A tyrosine, touched by two binder helices at once, lay within the binding site on the target, an HK97 gp10 family phage protein from Enterobacterales. All structures and binding effects described here were computed, and none was measured.

Target sequence: MGLKNLASLKKAGYKIDELNDAEKAKLIYLTHHLGLSDAKRFINNKITEGGAKELLIAQVGEESAISKAHQNGGYMKAHRKWPMDYIDNNINVGTYFCPKLVNSQKVKTYGLESIMNKIQEIEK

Starting minibinder, 63 residues: SERERATLRLLEAIGLLGRLGRLDIRAADELFREMRAAGPENAEELLRFVERFVAEVERRRRQ

Predicted structure:
């Protein structure tokens, strides 16, 4: 169930197979948190100011969304920052699983922004 | 292998957590706090809790 969105990203051309399991976990969360369509727009940095407002309100409520937009200089900036920080702070495979059951991937885990850039680049 | 199965369970649980965050971010915050407090040795029990919790939230939305 949770792996279906990764398969969809791979079919869309994103370089998913180059990620370790910890990096995959962050993308899985992102795609289920935003929904696959909005996640693709997020990865490609194509969410507009109005779209960011709607998504942020849906995620954290209107009062918090207004506060975050004020703190970050707009809804686009707030919605770019908030989901990345949330995922990077909360999705940590090394914290939640015994290391002997999971590859020692915490040493090589990149932040979500770096992961999103990595899966879009073919010539790097 | 047993490691590969544990990895698949983790990734499925993360997907369920994402759905929870979409439906009810406060519930996701509480669960993340519980997961941090429980530590890695309790991961499987926590995954079963996540599954039941998401099912309950989805059931309530249909009533």
């Amino acid at each position: 169930m949770g792996l279906k969105n990764l398969a969809s990203l791979k079919k869309a051309g994103y370089k998913i197979d180059e990620l370790n399991d910890a990096e995959k976990a962050k993308l899985i969360y992102l795609t289920h948190h935003l929904g696959l369509s909005d996640a693709k727009r997020f990865i490609n940095n194509k969410i507009t100011e109005g779209g960011a407002k709607e998504l942020l309100i849906a995620q954290v409520g209107e009062e918090s969304a207004i506060s975050k937009a004020h703190q970050n200089g707009g809804y686009m900036k707030a919605h770019r920052k908030w989901p990345m920080d949330y995922i990077d702070n909360n999705i940590n495979v090394g914290t939640y699983f015994c290391p002997k059951l999971v590859n020692s991937q915490k040493v090589k885990t990149y932040g979500l922004e770096s992961i999103m850039n990595k899966i879009q680049e073919i010539e790097k | 292998s047993e490691r590969e199965r544990a990895t698949l369970r983790l990734l499925e649980a993360i997907g369920l957590l994402g759905r929870l965050g979409r439906l009810d971010i406060r519930a996701a915050d509480e669960l993340f706090r519980e997961m941090r407090a429980a530590g890695p040795e309790n991961a499987e029990e926590l995954l079963r809790f996540v599954e039941r919790f998401v099912a309950e939230v989805e059931r309530r939305r249909r009533q």

That tyrosine was target Y29, which met I14 and L17 of the binder's first helix and F32 of its second. The first helix also ran past target D21, A25, I28 and H32, while the second lay against W82, Y86 and N90. The binder's following loop and third helix reached target F97.

Each step modified the best design so far, called the parent.

## Step 1: Position 17

Owing to L to K at position 17, the complex was predicted to weaken greatly. The leucine, in helix 1, had rested against target Y29, whereas the lysine variant could not be placed reliably on the target. Burying a charge beside the ring was probably costly. The parent was retained.

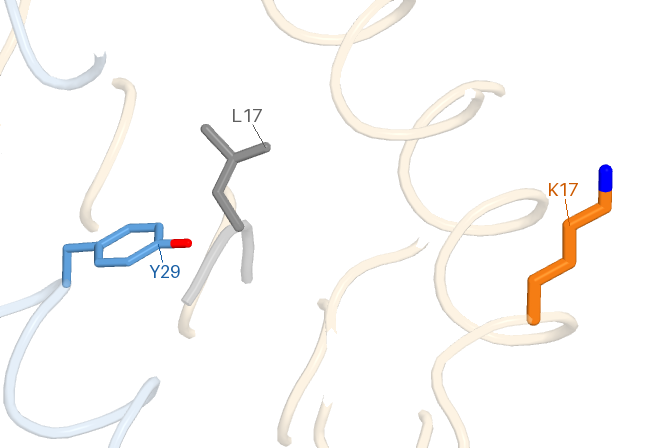
L to K at position 17, overlaid on the parent's pose, with the old side chain gray, the new one orange and target Y29 blue. These views use one predicted model apiece and draw its polar contacts as dashes; some don't hold up in repeat predictions, and the text doesn't count them.

## Step 2: Position 39

With G to N at position 39, the modelled complex seemed more tightly bound. This loop glycine had grazed target T95 and Y96, and asparagine only brushed T95. Binder L46 gained contact with target Y96, so the benefit may have been indirect, perhaps through a change in loop shape. The variant became the parent.

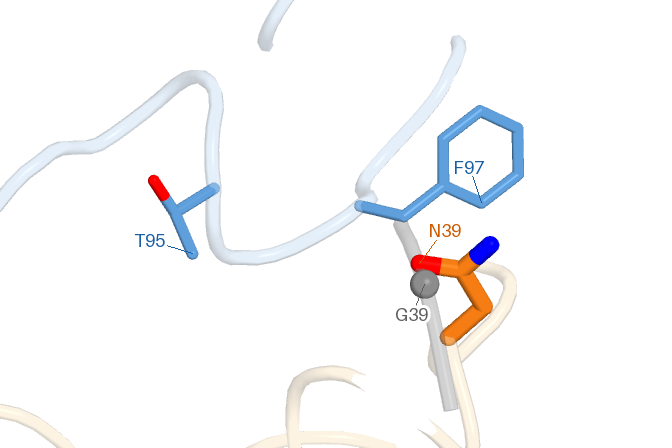
G to N at position 39, with target T95 and F97.

## Step 3: Position 11

For binding to the target, L to Y at position 11 was predicted to be beneficial. Leucine in this helix 1 position had touched target A25 and I28. Tyrosine kept I28, reached L3 and K24, and hydrogen-bonded to D21. Contacts around target Y96 and F97 also rearranged, leaving the source of the gain uncertain. The replacement was carried forward.

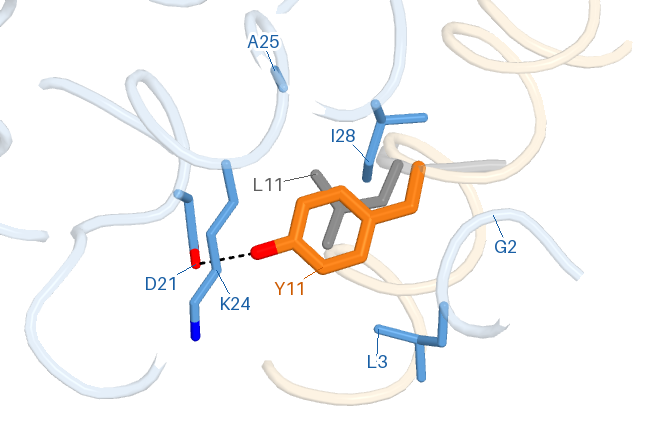
L to Y at position 11, with target L3, D21, K24, A25 and I28.

## Step 4: Position 17

When L to V at position 17 was assessed, the binder performed about like the parent in the prediction. Valine still met target Y29, although it lost the contact with F97 that leucine made in this parent. Set beside the lysine result, this suggested that nonpolar character mattered more than length. Leucine stayed.

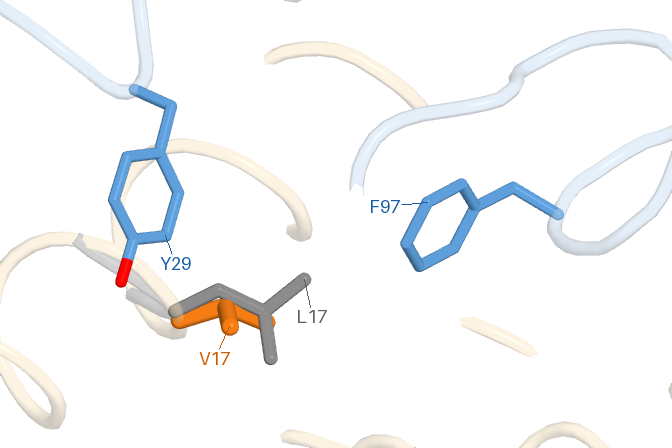
L to V at position 17, with target Y29 and F97.

## Step 5: Positions 8, 15, 39 and 40

Following L to E at position 8, G to A at 15, N to G at 39 and P to F at 40, predicted binding was enhanced. In helix 1, E8 gave up leucine's contact with target L3, while A15 settled against target M1 and H32. The restored G39 lay lightly along target Y96 to C98.

Where proline had only skimmed the surface, binder F40 packed against target Y96 and F97 and formed backbone-to-backbone hydrogen bonds with Y96 and C98. Proline lacks an amide hydrogen, so its removal may have allowed this pairing, but no replacement could be credited alone. All four entered the new parent.

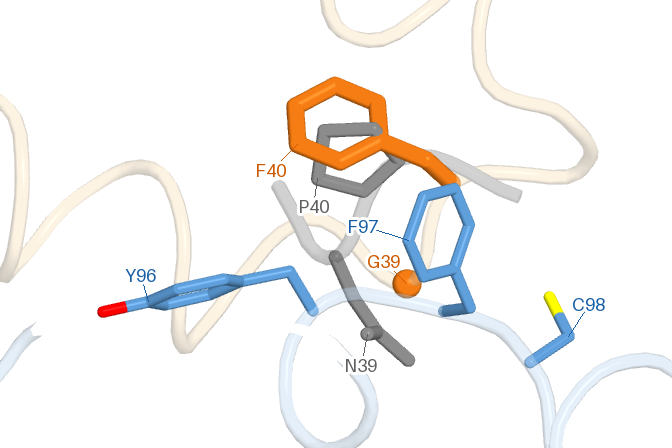
P to F at position 40 and N to G at 39, with target Y96, F97 and C98.

## Step 6: Position 40

Owing to F to D at position 40, the computed complex weakened sharply. Aspartate kept neither the packing nor the backbone hydrogen bonds, the binder shifted, and its L10 left target V93. Since aspartate has the same backbone groups, the phenyl ring had probably held the loop in place for pairing. F40 was kept.

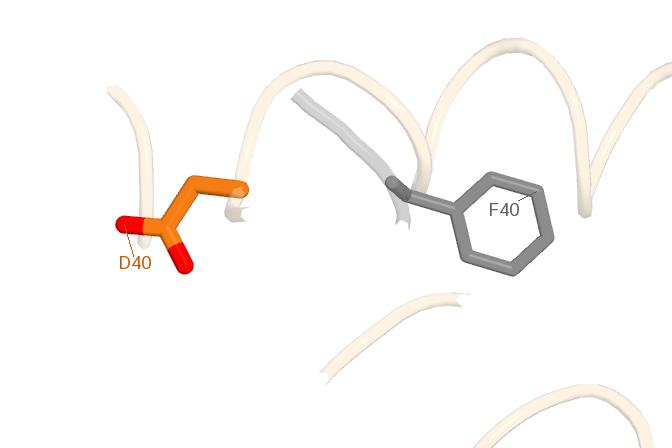
F to D at position 40, with the parent binder overlaid on the new pose.

## Step 7: Position 11

With Y to H at position 11, the modelled complex seemed about as tightly bound. Histidine lost target L3 but lay against D21, K24, A25 and I28 and hydrogen-bonded to the D21 backbone. The smaller ring apparently served equally well, and the parent was unchanged.

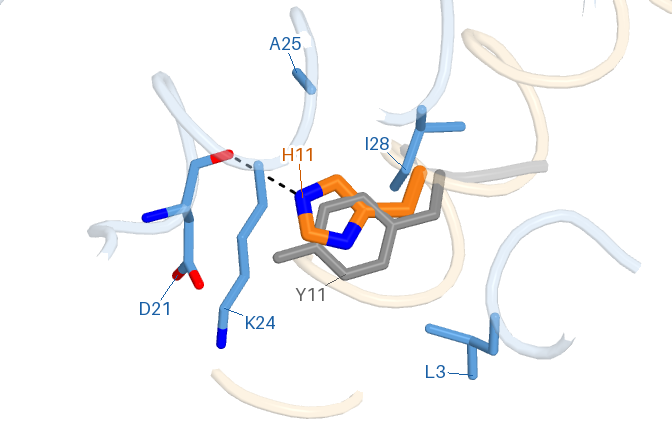
Y to H at position 11, with target L3, D21, K24, A25 and I28.

## Step 8: Positions 17, 25, 32 and 40

For predicted binding, the combination of L to V at position 17, I to T at 25, F to M at 32 and F to L at 40 was highly detrimental. Binder V17 kept target Y29, and T25 kept target W82 and Y86 while adding a hydrogen bond to the Q59 backbone. However, binder M32 lost target Y29 and I91, and L40 made no lasting contact.

The detached loop recalled step 6 and may have contributed, although binder R22 and R36 also lost hydrogen bonds. The set was discarded.

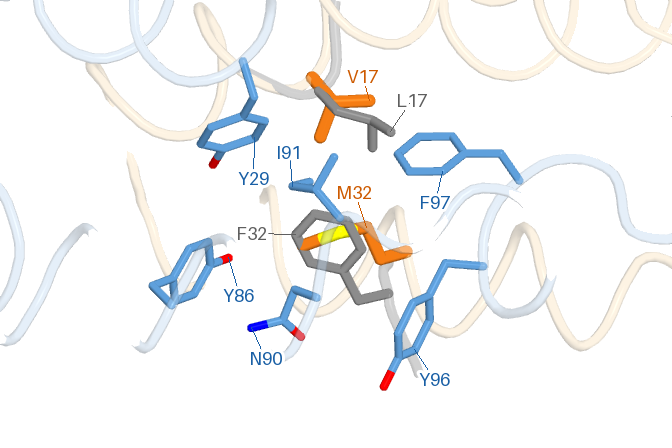
F to M at position 32 and L to V at 17, with target Y29, Y86, N90 and I91.

## Step 9: Position 10

Assessed with L to A at position 10, the binder was predicted to perform much like the parent. Shortening this helix 1 side chain removed its contact with target V93. New contacts from binder E12 to target M1 and G2 may have compensated, or V93 may have contributed little. The parent stood.

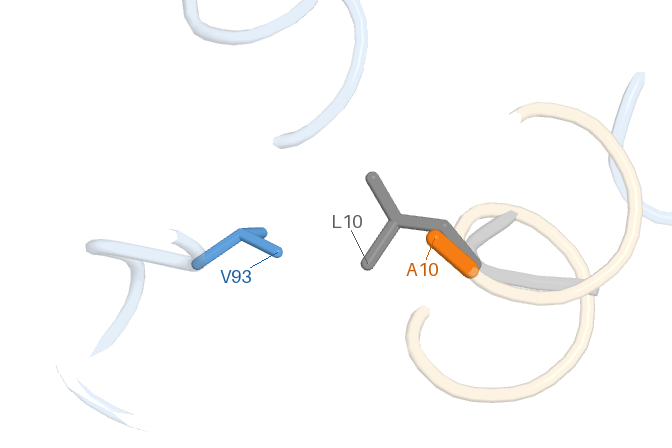
L to A at position 10, with target V93.

## Step 10: Positions 3, 15, 25 and 28

Following R to K at position 3, A to H at 15, I to M at 25 and A to W at 28, computed binding was greatly reduced. Binder K3 lay against target K106 and V107, without arginine's salt bridge to D21, and H15 met target L3 instead of M1 and H32.

In helix 2, M25 added contacts with target H33 and Q59, and W28 reached target Y29, which binder L17 lost. The larger side chains may have displaced useful interactions, but their effects could not be separated. None was kept.

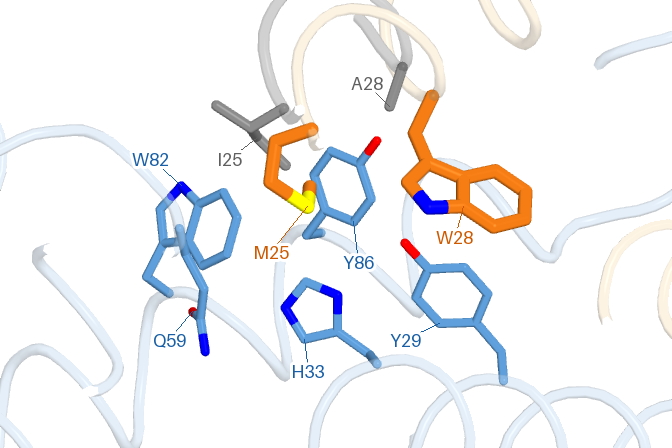
I to M at position 25 and A to W at 28, with target Y29, H33, Q59, W82 and Y86.

## Step 11: Position 32

After F to L at position 32, the complex was predicted to hold about as before. Leucine in this helix 2 position retained target Y86 and N90 but no longer reached Y29 or I91. A smaller hydrophobic group evidently sufficed, though the parent kept its phenylalanine.

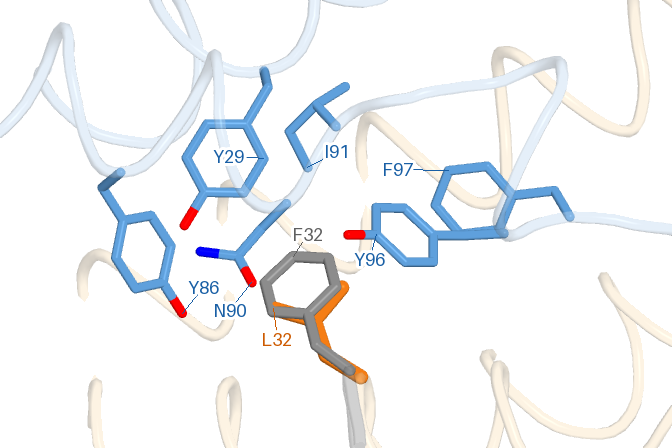
F to L at position 32, with target Y29, Y86, N90 and I91.

## Step 12: Positions 10, 15, 35 and 43

With L to M at position 10, A to H at 15, M to Y at 35 and A to M at 43, the modelled complex seemed far more loosely bound. Both new methionines reached target F97, binder H15 added target G2, and binder Y35 hydrogen-bonded to the target backbone at T95 and Y96.

Meanwhile, binder R19 lost target M1 and H32, and binder F32 lost target Y29. Histidine might have crowded R19, one helical turn away, but that effect was not isolated. The parent remained.

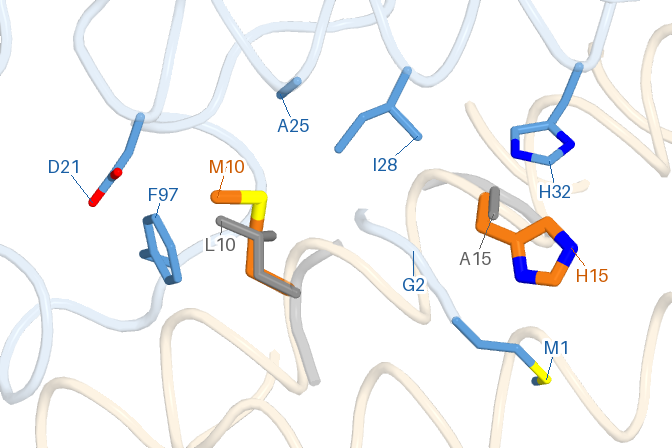
A to H at position 15 and L to M at 10, with target M1, G2, D21, H32 and F97.

## Step 13: Position 11

For binding to the target, Y to F at position 11 was computed to be roughly neutral. Removing the hydroxyl eliminated the hydrogen bond to target D21, while the ring covered L3, D21, K24, A25 and I28. That bond therefore appeared dispensable. Tyrosine was retained.

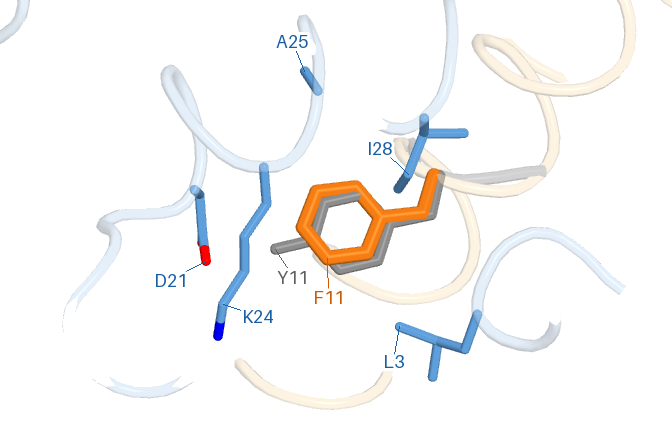
Y to F at position 11, with target L3, D21, K24, A25 and I28.

## Step 14: Positions 7, 15, 21 and 41

When T to D at position 7, A to L at 15, G to N at 21 and E to D at 41 were assessed together, the binder fell far below the parent in predicted binding. Binder T7 had hydrogen-bonded to target D21, and D7 put a like charge beside it. Binder D41 touched target L101 but lacked glutamate's salt bridge to K100.

Binder L15 spread onto target G2 and I28, and N21 hydrogen-bonded to target H33 and Y86, yet neighbouring R22 lost its bond to the target L34 backbone. Repulsion and crowding were both plausible causes, and the set was dropped.

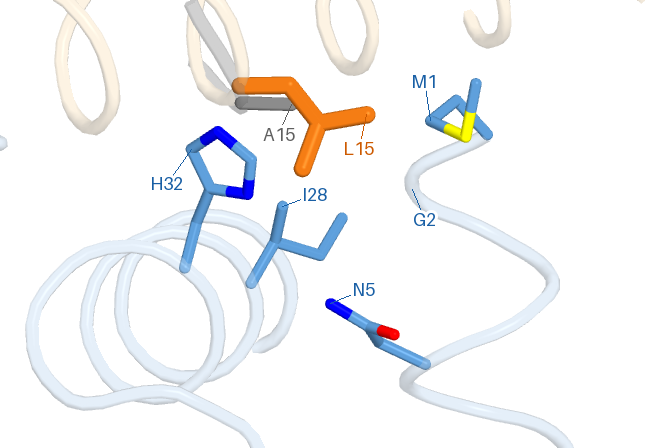
A to L at position 15, with target M1, G2, I28 and H32.

## Step 15: Position 41

Following E to A at position 41, predicted binding was essentially unaltered. This loop residue lost its salt bridge to target K100 and merely brushed F97 and L101. Ion pairs often contribute little when water competes for the charges, which may have applied here. Glutamate stayed.

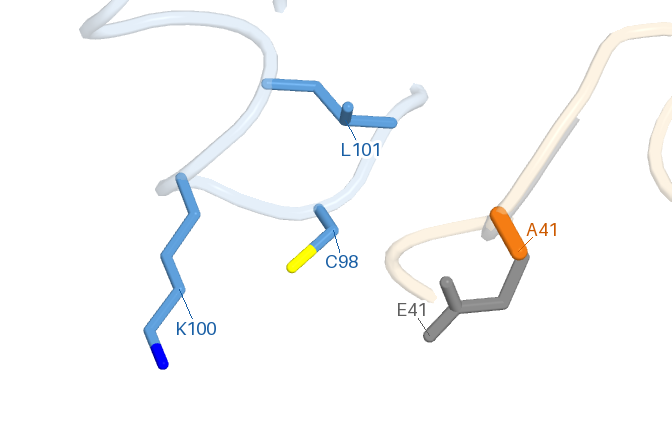
E to A at position 41, with target C98, K100 and L101.

## Step 16: Position 10

After L to M at position 10, the computed complex held about as firmly as before. Methionine rested on target V93 as leucine had. Together with the alanine result, this pointed to a position tolerant of different sizes. The replacement was not adopted.

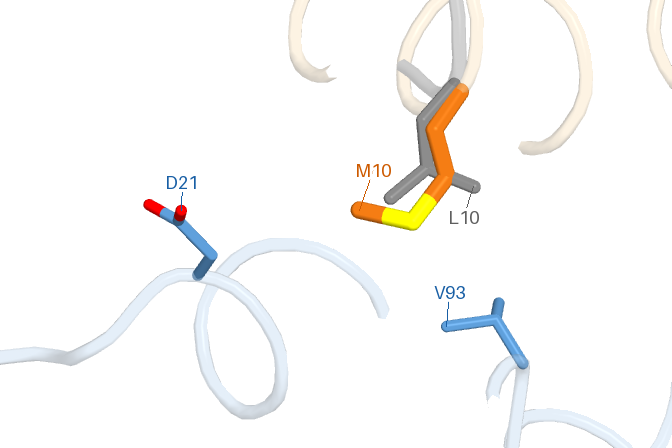
L to M at position 10, with target D21 and V93.

## Step 17: Position 41

With E to Y at position 41, the modelled complex seemed about as tightly bound. Tyrosine exchanged the salt bridge to target K100 for packing against C98 and L101. Since alanine had done similarly, neither interaction seemed important, and the parent was kept.

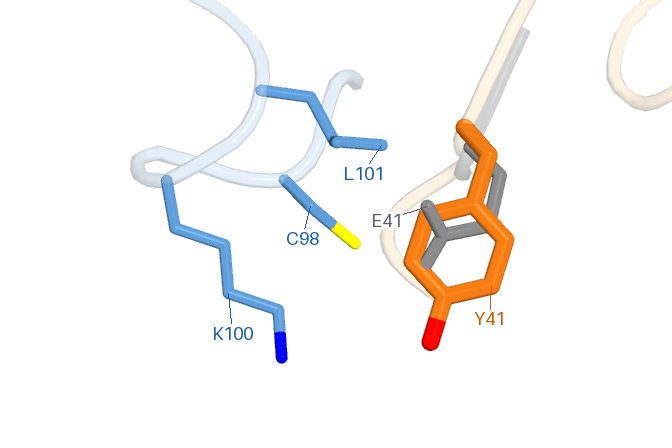
E to Y at position 41, with target C98, K100 and L101.

## Step 18: Position 18

For binding to the target, G to Q at position 18 was predicted to be strongly detrimental. This helix 1 glycine had sat close to target Y29, H32 and H33. Glutamine pressed against Y29 and H32, while binder L17, R19 and R22 lost target Y29, H32 and H33, respectively. The absence of a side chain had probably let the helix approach closely. Glycine was retained.

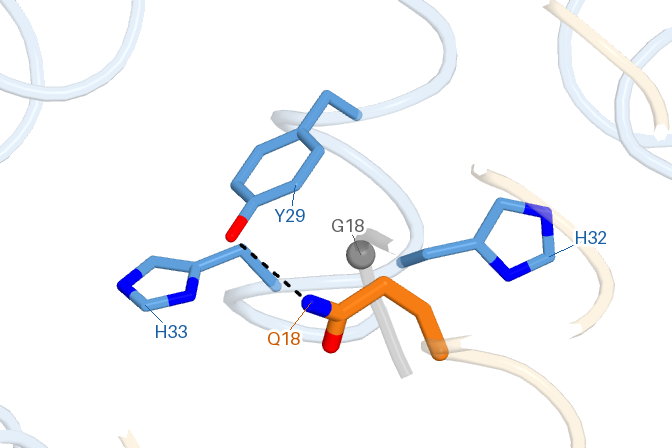
G to Q at position 18, with target Y29, H32 and H33.

## Step 19: Position 11

Assessed with Y to D at position 11, the binder was predicted to perform about like the parent. Aspartate touched target L3 and I28 but lost K24 and the hydrogen bond to D21. Even a ring thus seemed unnecessary in this parent, and the contacts did not explain tyrosine's earlier advantage over leucine. Tyrosine stayed.

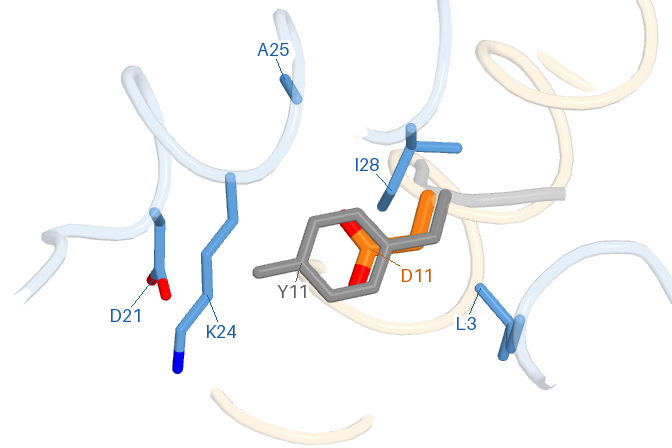
Y to D at position 11, with target L3, D21, K24, A25 and I28.

## The resulting design

The best design came from step 5, and its predicted binding was far better than that of the starting minibinder. It carried L to E at position 8, L to Y at 11, G to A at 15 and P to F at 40, with position 39 back at glycine.

Final sequence: SERERATERLYEAIALLGRLGRLDIRAADELFREMRAAGFENAEELLRFVERFVAEVERRRRQ

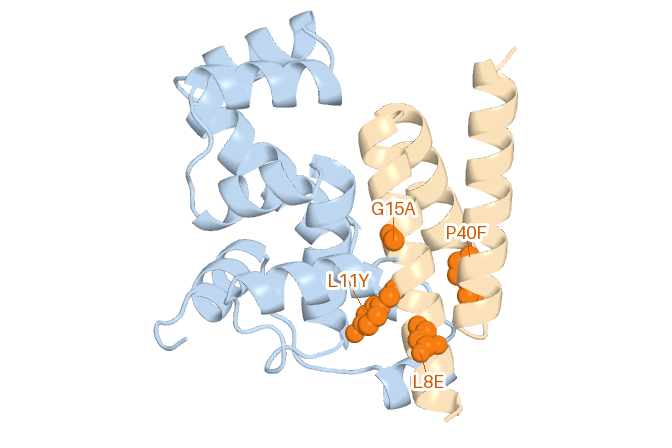
The final complex, with the target pale blue, the binder pale orange and the side chains that differ from the start as orange spheres.

The predictions favored a first helix lying close against target Y29, H32 and H33, with a nonpolar leucine or valine at binder position 17 and glycine at 18. In the loop, they favored phenylalanine at 40, its ring against target Y96 and F97 and its backbone paired with Y96 and C98. Helix 2 supplied hydrophobic cover for target W82 and Y86 through binder I25 and F32, and leucine also served at 32.

Other binder positions allowed more freedom. Position 10 accepted alanine or methionine, and 41 accepted alanine or tyrosine. At 11, tyrosine was preferred to leucine, but histidine, phenylalanine and aspartate matched it in the later parent.

The clearest choices to avoid were lysine at 17, glutamine at 18 and aspartate at 40. Larger residues at 15, leucine at 40 and an acid at 7 facing target D21 were also suspect, although they appeared only in combinations. Overall, the predictions favored preserving the close fit of helix and loop over adding bulk that gained contacts at its neighbours' expense.